# Nanobody design against an M23 family metallopeptidase

The target was an M23 family metallopeptidase from Flavobacteriaceae.

Target sequence: MRLHNINTSGKIRECDSHGCGHYGASRGSRMHKGIDFITYDRQPILAPFDCVVNRYGDPYGDGQYKLIEILGVGAYKGYKVKIMYISPLYELNKVIVKGEMLCVADSIAKRYPGITDHVHFEVYFNGKLLDPTKFFKEK

Starting nanobody (VHH), numbered sequentially along the chain: QVQLVESGGGLVQAGDSLRLSCAASGRTVRFLYMGWFRQAPGKERERVASIISKGSSTDYADSVKGRFTISRDNAKRTLYLQMNTLKPEDTAVYYCAAIDKKLRRYWGQGTQVTVSS

All structures and binding outcomes described here came from computational prediction, and none was measured.

## CDR3 at target Leu89 and Met101

The first candidate had arginine in place of Ile99 in the binder's CDR3. The isoleucine rested against two hydrophobic loop residues of the target, Leu89 and Met101. Predicted affinity stayed about the same, and the starting design remained the current lead.

Arg99 kept both contacts, formed a salt bridge with target Glu91 and hydrogen-bonded to the Met101 backbone. The binder also shifted on the target. Among other changes, its Arg45 lost bonds to target Val95 and Glu100, and its Glu44 came near the like-charged target Asp50. These costs may have cancelled the local gains.

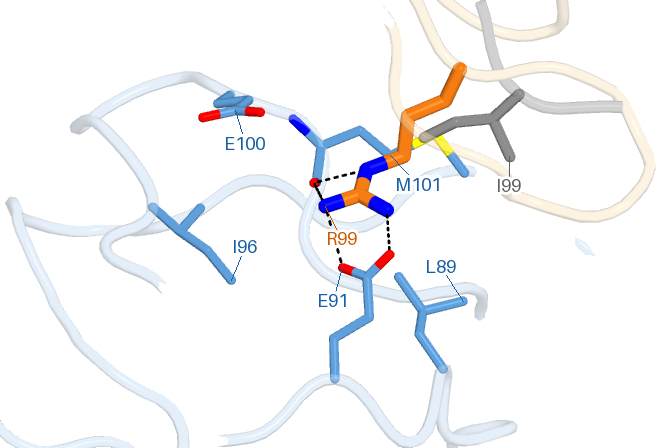
Arginine in place of binder Ile99, with the old side chain gray, the new one orange, and target Leu89, Glu91, Ile96, Glu100 and Met101 blue. Only one of the repeated predictions is pictured each time, with dashes for its possible hydrogen bonds; only those that persist from model to model count as bonds in the text.

## CDR2 at target Thr8

The next candidate carried threonine in place of Ser57, a CDR2 residue that only grazed target Thr8. There was no appreciable change in predicted affinity, and serine stayed. Threonine made fuller contact with Thr8, probably through its extra methyl group, but that contact seemed to be worth little.

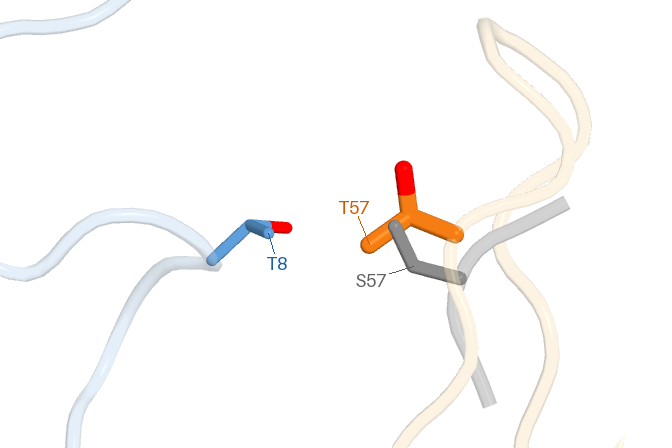
Threonine in place of binder Ser57, beside target Thr8.

## CDR3 along the target loop from Leu89 to Asn93

Serine was tried in place of Lys102, a CDR3 residue with no consistent partner on the target. Predicted affinity increased, and this candidate became the current lead.

Ser102 only brushed target Tyr90, and binder Arg105 lost its salt bridge with target Glu100, so the contacts did not explain the gain. One possibility is that a long, flexible, positively charged side chain was a liability in the neighborhood of target Arg42, and that removing it was what helped.

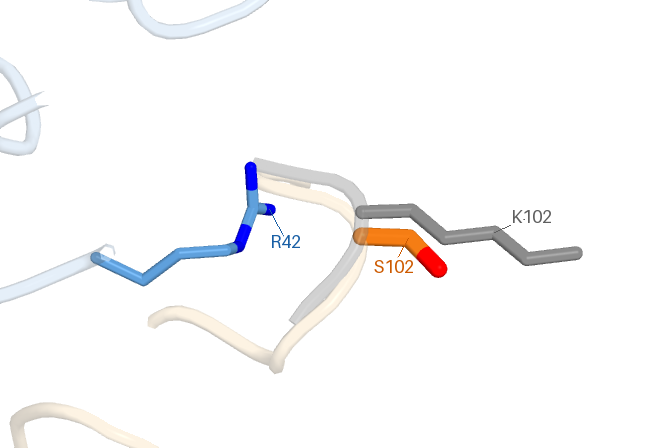
Serine in place of binder Lys102, shown with target Arg42.

With Ser102 carried forward, a candidate put valine in place of Arg105 in CDR3. In the current lead, this arginine lay against target Glu91 and Leu92, with a salt bridge to Glu91 and a hydrogen bond to Asn93. The replacement decreased predicted affinity and was dropped.

Val105 touched target Leu89 and Glu91 and formed a main-chain hydrogen bond with Tyr90. Binder Arg104 took over the salt bridge to Glu91, and binder Tyr33 reached target Pro44. Even so, these gains apparently could not substitute for a long side chain at position 105 that offered both charge and hydrogen-bond donors to this loop.

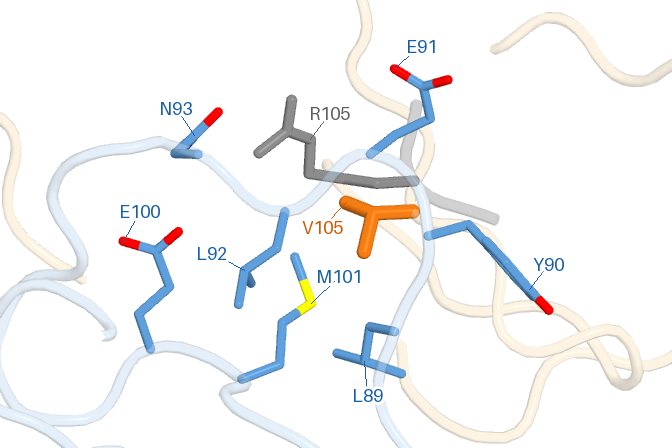
Valine in place of binder Arg105, with target Leu89 through Asn93, Glu100 and Met101.

## CDR2 at target Pro44

Another candidate had leucine in place of Ile52, the CDR2 residue that sat against Pro44 in a target strand. Predicted affinity decreased, so isoleucine was retained.

Leucine still touched Pro44, and the contacts gave no reason for the loss. The two side chains are equal in size, but isoleucine branches at the beta carbon, next to the backbone, whereas leucine branches one carbon farther out. That difference in shape may have worsened the fit.

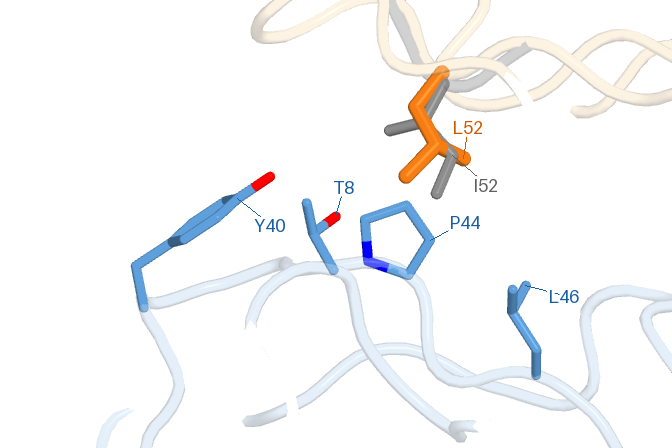
Leucine in place of binder Ile52, with target Thr8, Tyr40, Pro44 and Leu46.

## The hydrophobic contacts of CDR3

Valine went in place of binder Ile99, which still lay against target Leu89 and Met101. The result was an increase in predicted affinity, and the current lead now carried both Val99 and Ser102.

Valine kept the same partners with one carbon fewer, so no new contact accounted for the gain. A compact hydrophobic side chain may have settled more easily against this patch. Size alone was unlikely to be the whole story, since the larger arginine had been tolerated, albeit with added polar bonds and a shifted pose.

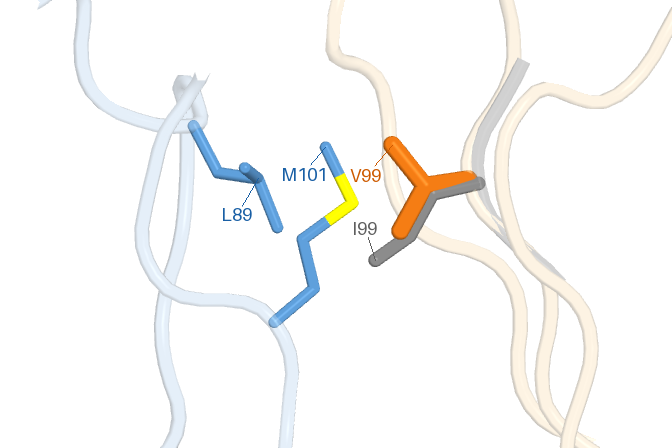
Valine in place of binder Ile99, beside target Leu89 and Met101.

The following candidate had aspartate in place of Leu103 in CDR3. The leucine nestled among target Arg42, Ser87, Tyr90 and Val104, and its backbone was hydrogen-bonded to that of Tyr90. Predicted affinity decreased sharply, and the replacement was discarded.

The variant could not be placed reliably on the target, so its contacts were unknown. Aspartate probably removed important nonpolar surface and put a charge where it would have to shed water, a cost that nearby Arg42 apparently could not repay.

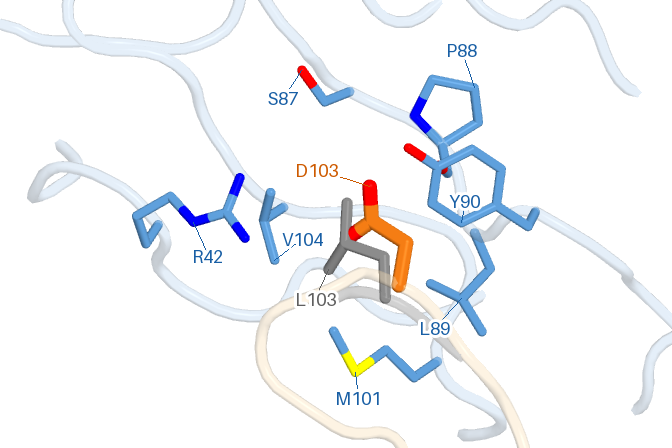
Aspartate in place of binder Leu103, laid onto the earlier design's pose, with target residues including Arg42, Ser87, Tyr90 and Val104.

## CDR2 around target Tyr40 and Pro44

Glutamate was introduced in place of Gly55, a CDR2 residue that made no lasting contact with the target. Predicted affinity held about level, and glycine was kept.

Glu55 hydrogen-bonded to target Thr8, Tyr40 and Gln43 and leaned on Tyr40, while binder Arg105 lost its packing against target Glu91. Hydrogen bonds at a surface often just replace bonds to water, which may be why the new ones brought no net benefit.

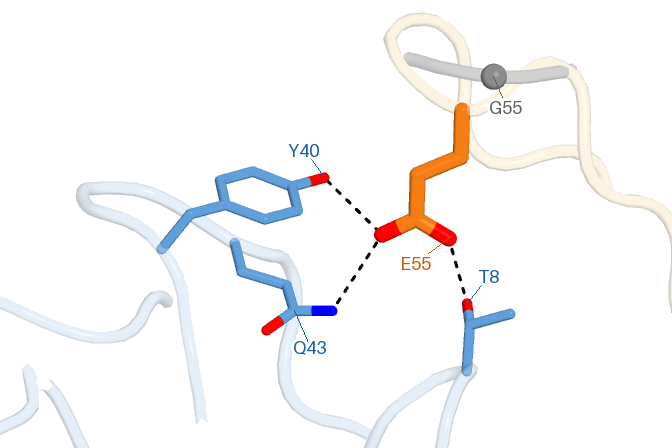
Glutamate in place of binder Gly55, with target Thr8, Tyr40 and Gln43.

Next came valine in place of binder Ile52, the partner of target Pro44. This left predicted affinity essentially unchanged, and the current lead stood.

Valine preserved the Pro44 contact. Elsewhere, binder Ser57 settled against target Thr8, and binder Leu103 lost touch with target Arg42. Valine shares isoleucine's beta branch, so its tolerance where leucine had fared worse suggested that branching mattered more here than exact volume.

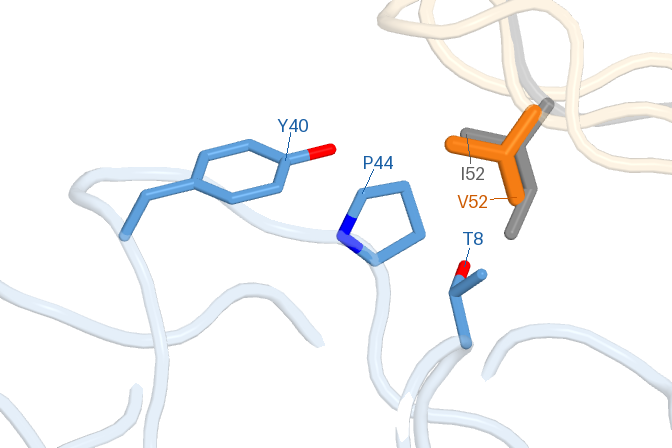
Valine in place of binder Ile52, with target Thr8, Tyr40 and Pro44.

A further candidate carried arginine in place of Lys54, which lay along target Tyr40 from CDR2. Predicted affinity was about the same, and lysine stayed. Arginine made the same contact, presumably because either long, positively charged side chain can rest against an aromatic ring.

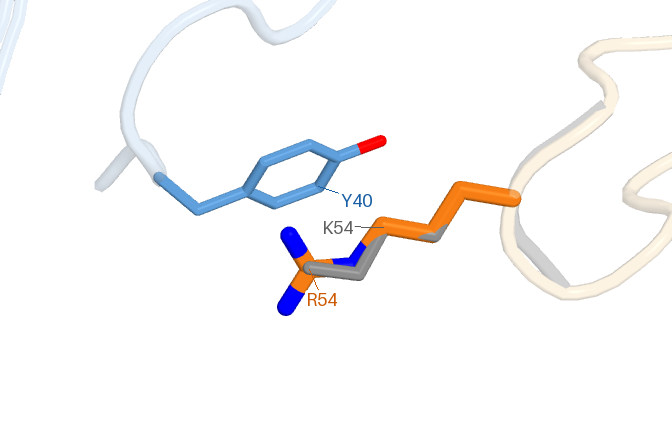
Arginine in place of binder Lys54, beside target Tyr40.

## CDR3 near target Tyr90

Aspartate was tried in place of binder Ser102, which had only glancing contact with target Tyr90. Predicted affinity showed no clear change, so Ser102 remained.

Aspartate likewise just skimmed Tyr90, and binder Leu103 lost its contact with target Arg42. That a neutral and an acidic residue did about equally well supported the idea that the earlier gain had come from removing lysine.

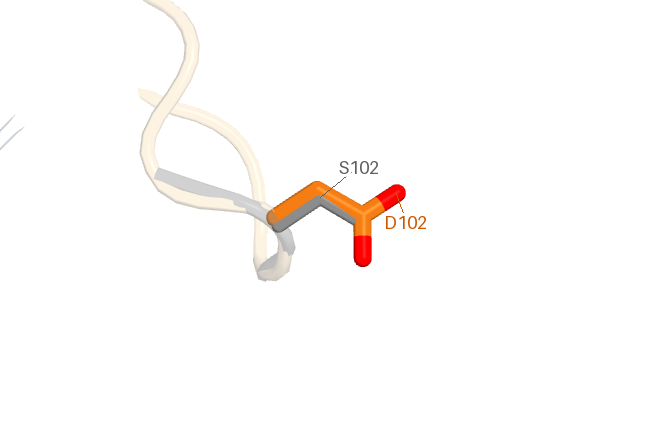
Aspartate in place of binder Ser102, with no target residue near enough to be drawn.

## CDR2 at target Pro44 and Leu46

One candidate put tyrosine in place of binder Ile52, where the isoleucine met target Pro44. A decrease in predicted affinity followed, and the current lead was unchanged.

The ring reached target Thr8 and Leu46 as well as Pro44. However, binder Tyr33 lost its own contact with Leu46 and its hydrogen bond to the backbone of target Gly99, and binder Arg45 lost its bond to the backbone of target Val95. The bulky side chain appeared to gain contacts at the expense of established ones, consistent with a site suited to compact, beta-branched residues.

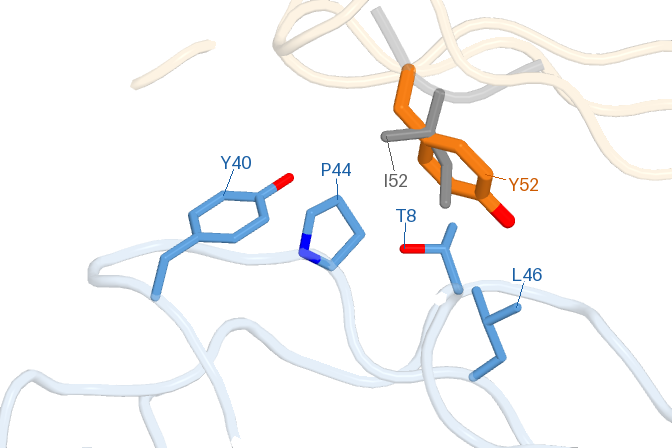
Tyrosine in place of binder Ile52, with target Thr8, Tyr40, Pro44 and Leu46.

## CDR3 and CDR2 at target Arg42, Thr8 and Tyr90

Alanine went in place of Lys101, a CDR3 residue whose backbone hydrogen-bonded to target Arg42. Predicted affinity hardly moved, and the replacement was not carried forward.

Ala101 made the same hydrogen bond, although binder Leu103 no longer touched Arg42. Because the bond used the main chain, the lysine side chain was probably dispensable.

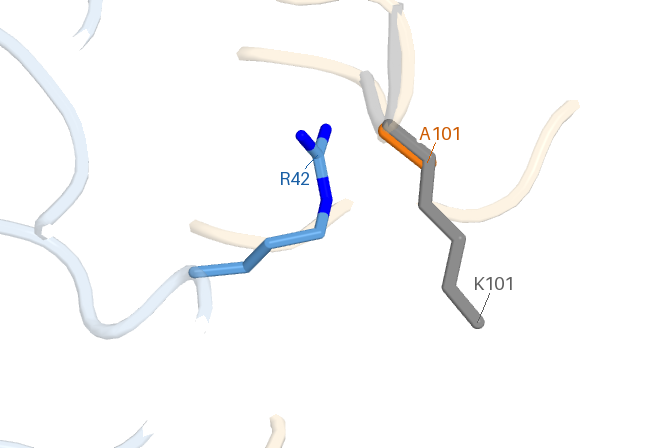
Alanine in place of binder Lys101, beside target Arg42.

In CDR2, a candidate had histidine in place of Ser57, which lay at the limit of contact with target Thr8. Its predicted affinity roughly matched that of the current lead, which was kept. The histidine rested against Thr8, and binder Leu103 parted from target Arg42. As with threonine, closer contact with Thr8 seemed to add little.

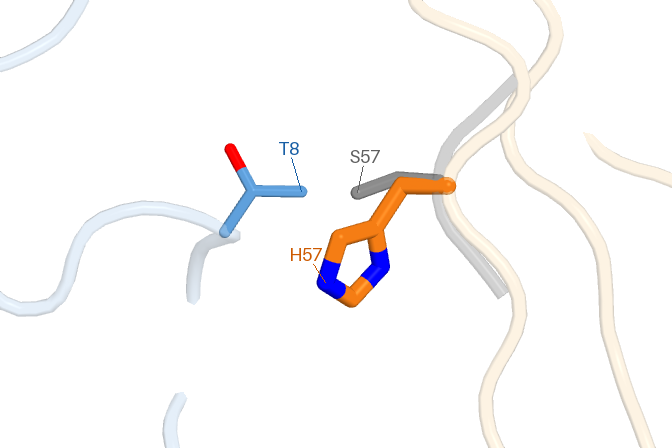
Histidine in place of binder Ser57, beside target Thr8.

Tyrosine was then put in place of Arg104, a CDR3 residue in faint contact with target Tyr90. Predicted affinity remained similar, and arginine was retained.

Tyr104 lay more fully against Tyr90, while the contact between binder Leu103 and target Arg42 disappeared. Two aromatic rings can pair favorably, but any benefit here was apparently small or offset.

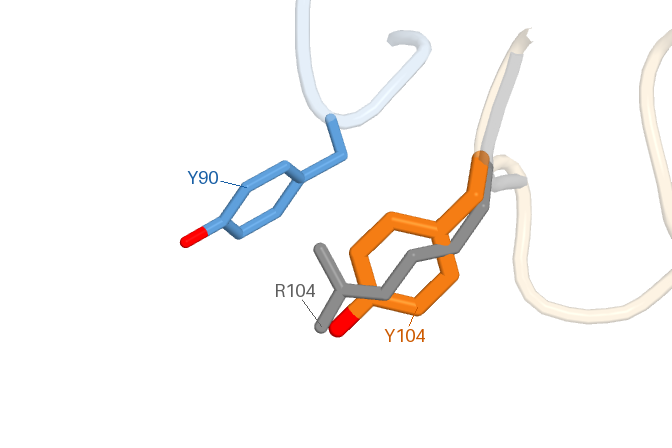
Tyrosine in place of binder Arg104, beside target Tyr90.

Another candidate carried tyrosine in place of binder Ser57, the marginal neighbor of target Thr8. No real difference in predicted affinity emerged, and serine stayed. Tyr57 leaned on Thr8, and binder Leu103 again lost target Arg42. A ring that had been costly at binder position 52 was accommodated here, suggesting open space around position 57.

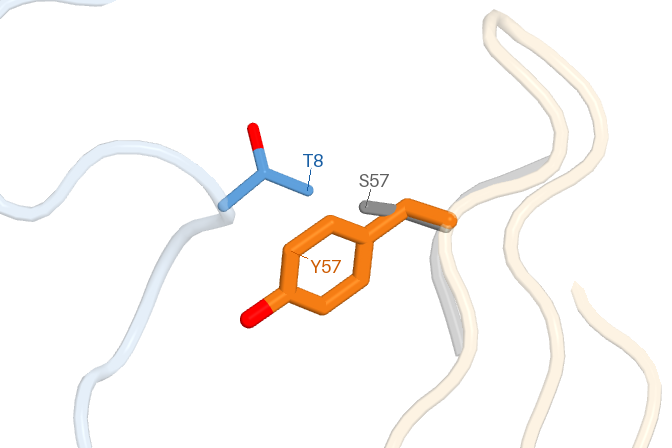
Tyrosine in place of binder Ser57, beside target Thr8.

Alanine in place of binder Ser57 removed the hydroxyl from the residue that grazed target Thr8. Predicted affinity was effectively unaltered, and the replacement was not adopted.

Even alanine made closer contact with Thr8, and binder Leu103 once more lost target Arg42. With small, branched and aromatic residues all faring alike, the side chain at position 57 probably contributed little.

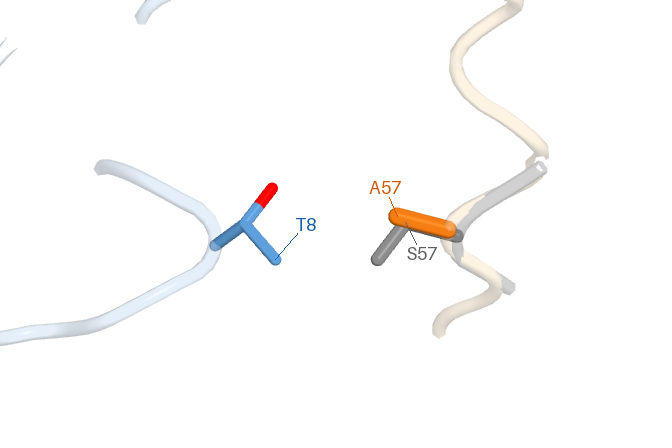
Alanine in place of binder Ser57, beside target Thr8.

## The whole interface

The best design overall had valine in place of Ile99 and serine in place of Lys102, both in CDR3. Its predicted affinity showed a large increase over the starting design, and its interface was modelled with confidence.

Final sequence: QVQLVESGGGLVQAGDSLRLSCAASGRTVRFLYMGWFRQAPGKERERVASIISKGSSTDYADSVKGRFTISRDNAKRTLYLQMNTLKPEDTAVYYCAAVDKSLRRYWGQGTQVTVSS

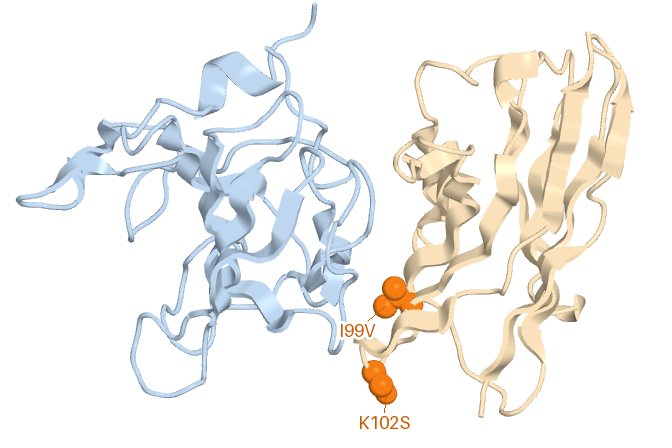
The final complex, with the target pale blue, the binder pale orange, and the changed side chains Val99 and Ser102 as orange spheres.

The predictions favored a binder with hydrophobic and polar anchors in CDR3. These were a compact valine at 99 against target Leu89 and Met101, a leucine at 103 among target Arg42, Ser87, Tyr90 and Val104, and an arginine at 105 bonding to target Glu91 and Asn93. At 102, a short serine or aspartate was preferable to lysine. In CDR2, position 52 called for beta-branched isoleucine or valine against target Pro44.

Other modelled contacts were never tested by replacement. Binder Tyr33 in CDR1 met target Leu46, Gly99 and Met101, and binder Asp59 hydrogen-bonded to target His4. The framework residues Phe37, Arg45 and Arg47 engaged the target loop from Val95 to Glu100.

Binder positions 54, 55, 57, 101 and 104 accepted the replacements tried without a predicted gain, even where contacts were added. The predictions argued against leucine or tyrosine at 52, against trading Arg105 for valine, and most strongly against aspartate at 103. They favored keeping the anchors and fitting them with compact neighbors over adding bulk to reach more of the target.